Biochemist: What surface does the nanobody cover on this target, a DUF1659 domain-containing protein from Youngiibacter?

Target: MAVSVNKETTALLITYIKEVVNGKTTYESRRFRNFKTAALPEDIHEIAAKISSLGEQATFSYKLEDVSSLAAV

Starting nanobody: QVQLQESGGGLVQAGDSLRLSCAASGRTDSIIVLGWFRQAPGKEREFVAGIYWDDGGTHYADFVKGRFTISRDNVKNTVYLQMNSLKPEDTAVYYCAALDSGYTGPRYDIFDYWGQGTQVTVSS

Structural biologist: It covers a helix bearing I47, K50 and L54, plus the neighbouring strand and loop from R30 to F35. Numbering is sequential along each chain. Every structure and effect on binding here comes from computation rather than experiment.

Biochemist: In the first trial, does the nanobody mutation F111H gain or lose affinity?

Structural biologist: Neither, by prediction. F111, in CDR3, rests against target L54, whereas histidine finds no steady partner. The pose shifts and binder V33 and F37 meet L54, which may compensate. The starting sequence remains our working design.

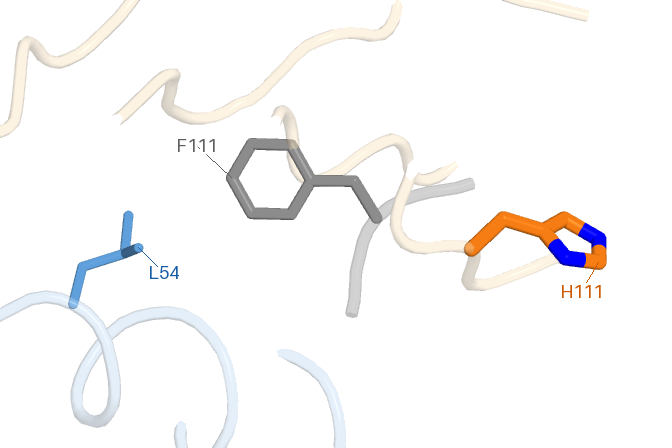
F111H beside target L54, with the old side chain gray, the new one orange and the target blue. In every panel, a dashed line is a polar contact in that particular model; the discussion ignores those that don't recur across predictions.

Biochemist: True or false: L99I would outperform the working design.

Structural biologist: False, it is predicted to underperform. L99, in CDR3, nestles against target I47, K50 and I51, while isoleucine keeps only K50. Branching nearer the backbone probably suits this hydrophobic patch less well.

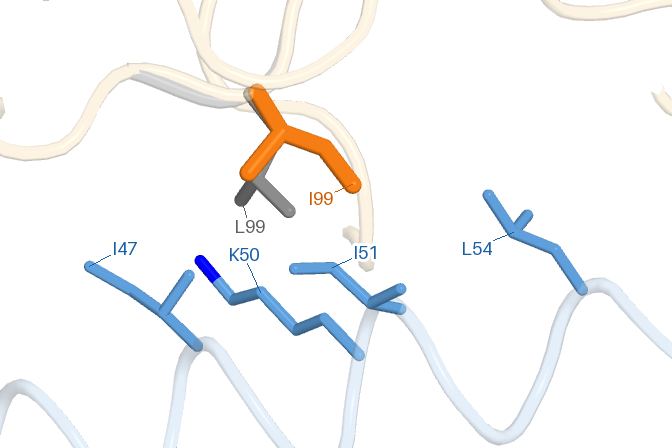
L99I with target I47, K50, I51 and L54.

Biochemist: What is the net effect of D55Y?

Structural biologist: A predicted loss in binding. This CDR2 aspartate only grazes target R30, and with tyrosine the complex has no reliable pose. Losing a negative charge near that arginine may matter, as may the added bulk.

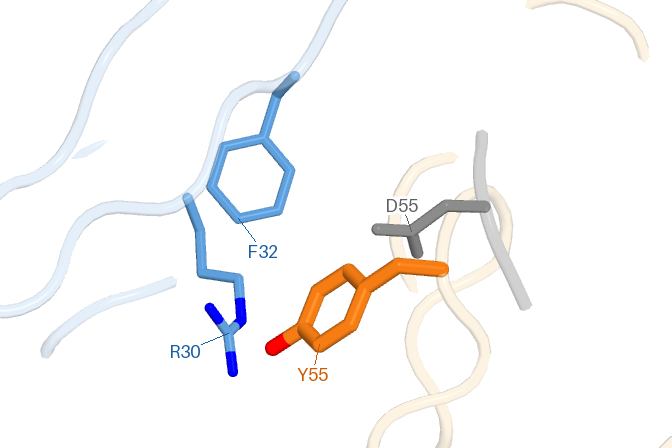
D55Y with target R30 and F32.

Biochemist: Is I110E worth pursuing?

Structural biologist: No, it is predicted to bind far worse. I110, in CDR3, just brushes target K50. Glutamate might seem a natural partner for lysine, yet no dependable pose emerges. So faint a contact doesn't explain a loss this large.

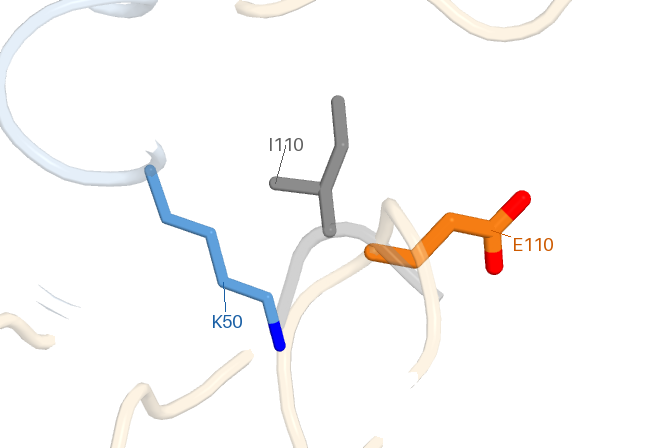
I110E with target K50.

Biochemist: Might S101L bind more poorly?

Structural biologist: Yes, much poorer binding is expected. S101, in CDR3, hydrogen-bonds to the backbone of target N34 and lies against F35. Leucine is bigger and has no hydroxyl, which may be why it yields no convincing pose.

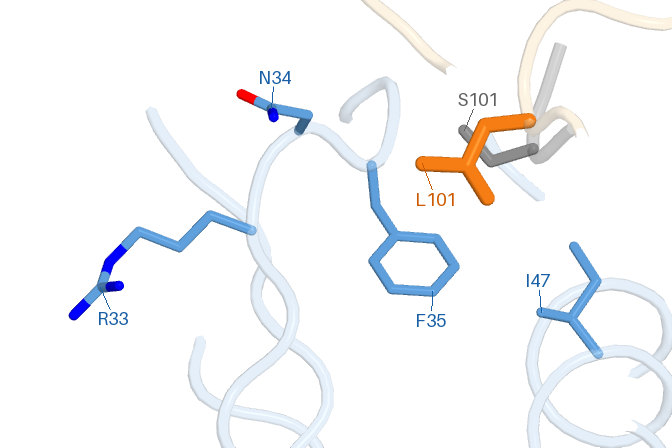
S101L with target R33, N34, F35 and I47.

Biochemist: Does D109Y gain or lose affinity?

Structural biologist: It loses predicted affinity. Both residues at this CDR3 position make a backbone hydrogen bond to target K50, and the variant adds a salt bridge from binder D112 to that lysine. The contacts don't account for the decline.

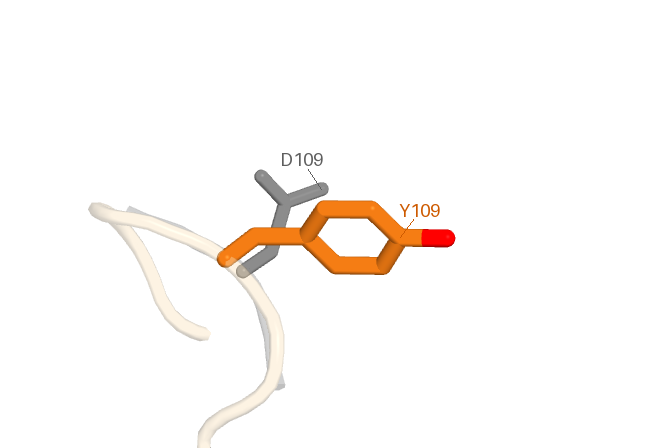
D109Y, with no target residue near enough to draw.

Biochemist: True or false: R107G would beat the working design.

Structural biologist: False, it is predicted to fall far behind. R107, in CDR3, lies across target E46, I47 and K50. Glycine removes that long side chain and probably loosens the loop, and the modelled pose becomes uncertain.

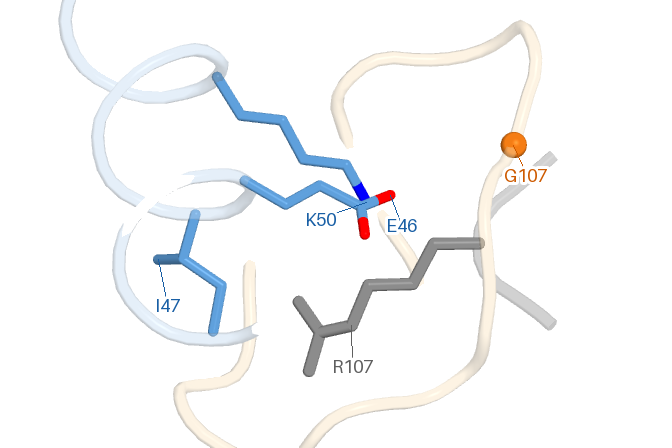
R107G with target E46, I47 and K50.

Biochemist: What does L99F do to binding overall?

Structural biologist: It brings a large predicted loss. Leucine fits against target I47, K50 and I51, but phenylalanine gives no trustworthy pose. Taken with isoleucine, this suggests that the patch selects for shape as well as hydrophobicity.

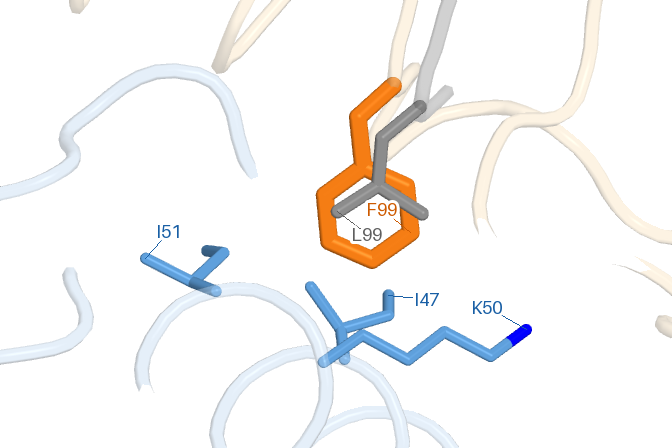
L99F with target I47, K50 and I51.

Biochemist: Is S101D worth taking further?

Structural biologist: No, computed binding is far worse, again without a reliable pose. Aspartate is polar, but cannot donate a hydrogen bond to target N34 as serine can, and it would put a charge beside F35. Both replacements point to a need for a small, neutral donor.

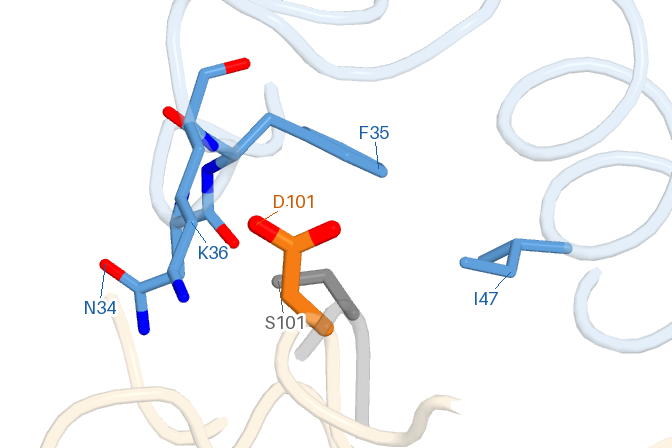
S101D laid onto the earlier design's pose, with target N34, F35, K36 and I47.

Biochemist: Should we expect poorer binding from H59V?

Structural biologist: No, it is predicted to bind far better. H59, in CDR2, touches target L54 and G55 and hydrogen-bonds to the L54 backbone. Valine keeps only the packing against L54. Binder V33 now meets that leucine too, and binder D62 touches target E56, though binder L99 slips off target I51. A compact nonpolar group around L54 seems worth more than the lost hydrogen bond. H59V enters the working design.

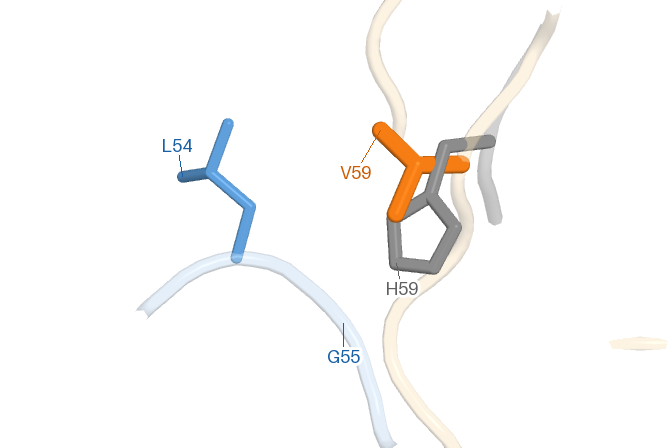
H59V with target L54 and G55.

Biochemist: Does affinity rise or fall with I32V?

Structural biologist: Neither, in the predictions. I32, in CDR1, packs against target F32, N34, F35 and I51. Valine retains F32 and I51, and binder Y52 also reaches I51, while binder I31 loses its backbone hydrogen bond to N34. The hydrophobic contacts that remain apparently suffice. We keep isoleucine.

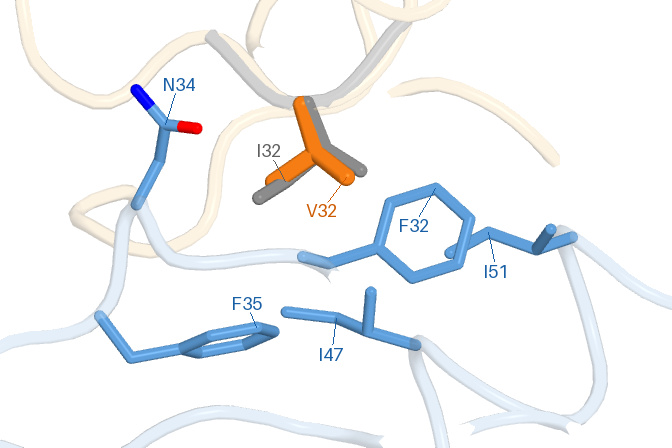
I32V with target F32, N34, F35, I47 and I51.

Biochemist: True or false: G57R would outdo the working design.

Structural biologist: False, weaker binding is predicted. G57, in CDR2, scarcely reaches target R30. Arginine does pack against it, but brings like charges together, and binder D54 loses its salt bridge to target R33. Repulsion plausibly outweighs the added contact.

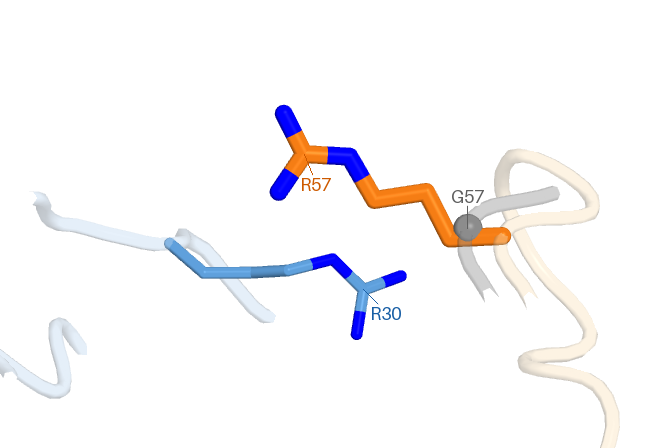
G57R with target R30.

Biochemist: What is the net effect of I31G?

Structural biologist: Essentially none is predicted. This CDR1 residue hydrogen-bonds to target N34 through its backbone, which glycine can still do. Nearby contacts reshuffle, but the isoleucine side chain appears dispensable.

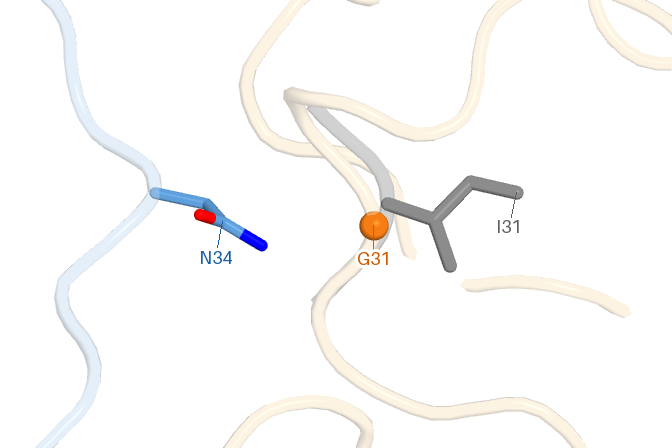
I31G with target N34.

Biochemist: And is I31T worth pursuing?

Structural biologist: Yes, it is predicted to bind better. The backbone bond to target N34 persists. Binder D54 trades its salt bridge with target R33 for a hydrogen bond to N34, and binder R107 replaces a like-charge encounter with target K50 by a backbone hydrogen bond. Since glycine merely ties, removing bulk seems insufficient, and threonine may help indirectly by adjusting how the loops sit. I31T joins H59V in the working design.

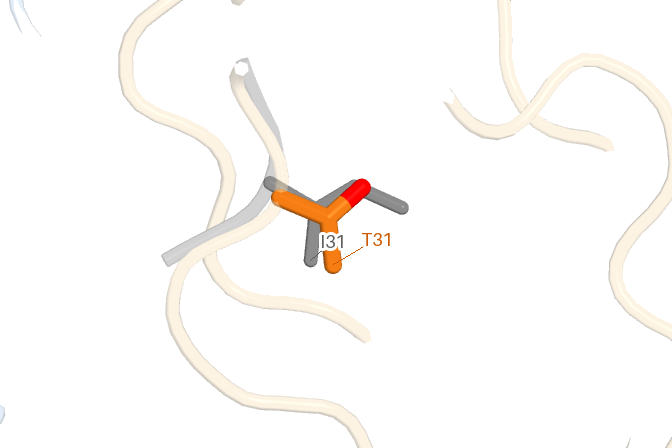
I31T, with no target residue close enough to show.

Biochemist: Might L99A weaken binding?

Structural biologist: Yes, a large drop is expected. Leucine here packs against target I47 and K50, while alanine holds no lasting contact. Binder I110 comes to rest on target K50 and L54, evidently without making up the loss. Alanine is probably too short for the patch.

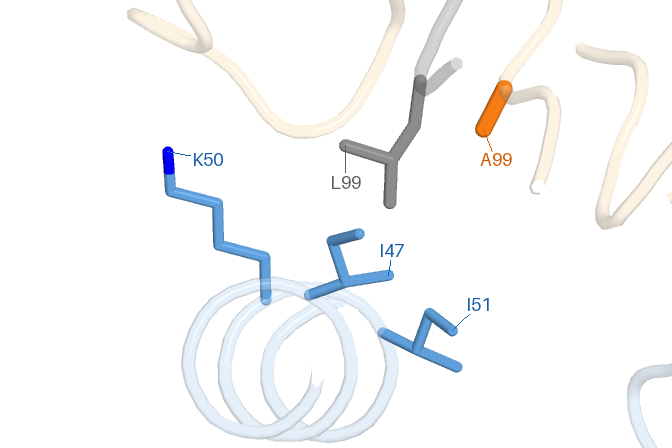
L99A with target I47, K50 and I51.

Biochemist: Does D109L gain or lose affinity?

Structural biologist: Neither, as modelled. Leucine preserves the backbone hydrogen bond to target K50, so aspartate's charge seems unnecessary, although tyrosine's earlier loss warns that not every side chain will do. Aspartate stays.

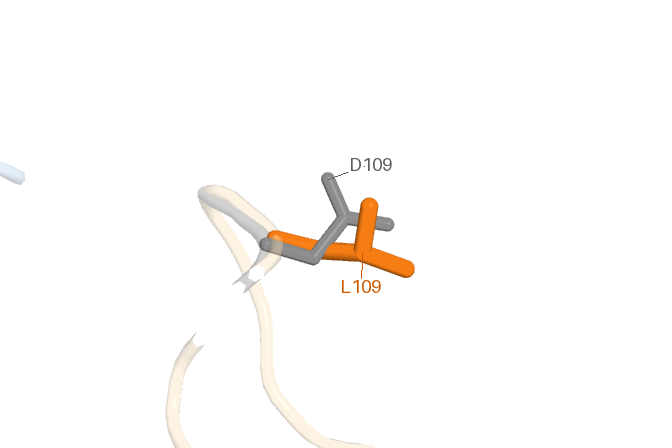
D109L, with no target residue within drawing range.

Biochemist: Which design comes out best overall?

Structural biologist: The one carrying H59V and I31T. It is predicted to bind far better than the start, with moderate confidence in the modelled interface.

Final nanobody: QVQLQESGGGLVQAGDSLRLSCAASGRTDSTIVLGWFRQAPGKEREFVAGIYWDDGGTVYADFVKGRFTISRDNVKNTVYLQMNSLKPEDTAVYYCAALDSGYTGPRYDIFDYWGQGTQVTVSS

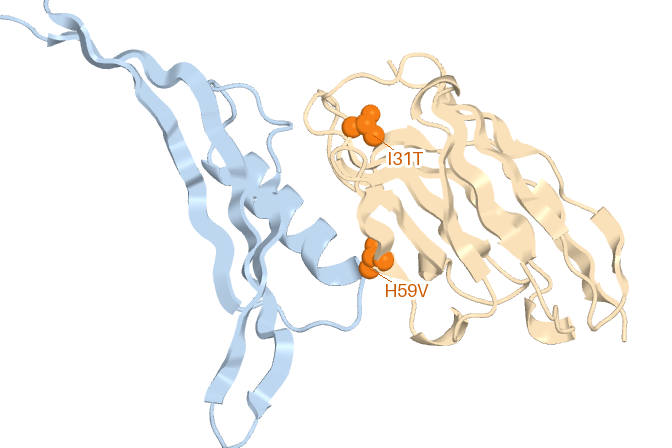
The whole final complex, with the target pale blue, the binder pale orange and side chains that differ from the start as orange spheres.

Biochemist: So what does this target want from a binder?

Structural biologist: On the target helix, the predictions favor well-fitted packing: leucine at binder position 99 against I47 and K50, and the long arginine at 107 across E46 and I47, where it also forms a final salt bridge with D43. Target L54 suits nonpolar company, with valine at binder position 59 alongside binder V33, F47 and F111.

Along the target strand and loop, they favor isoleucine or valine at binder position 32 against F32, a small serine at 101 bonding to the N34 backbone, and threonine at 31. Binder D55 pairs with target R30 in the final model and is worth keeping, as is binder I110, for less clear reasons.

On the binder, they argue against reshaping leucine 99, adding bulk or charge at 101, stripping the side chain from 107, placing tyrosine at 55 or 109 or glutamate at 110, and bringing a positive charge up to target R30.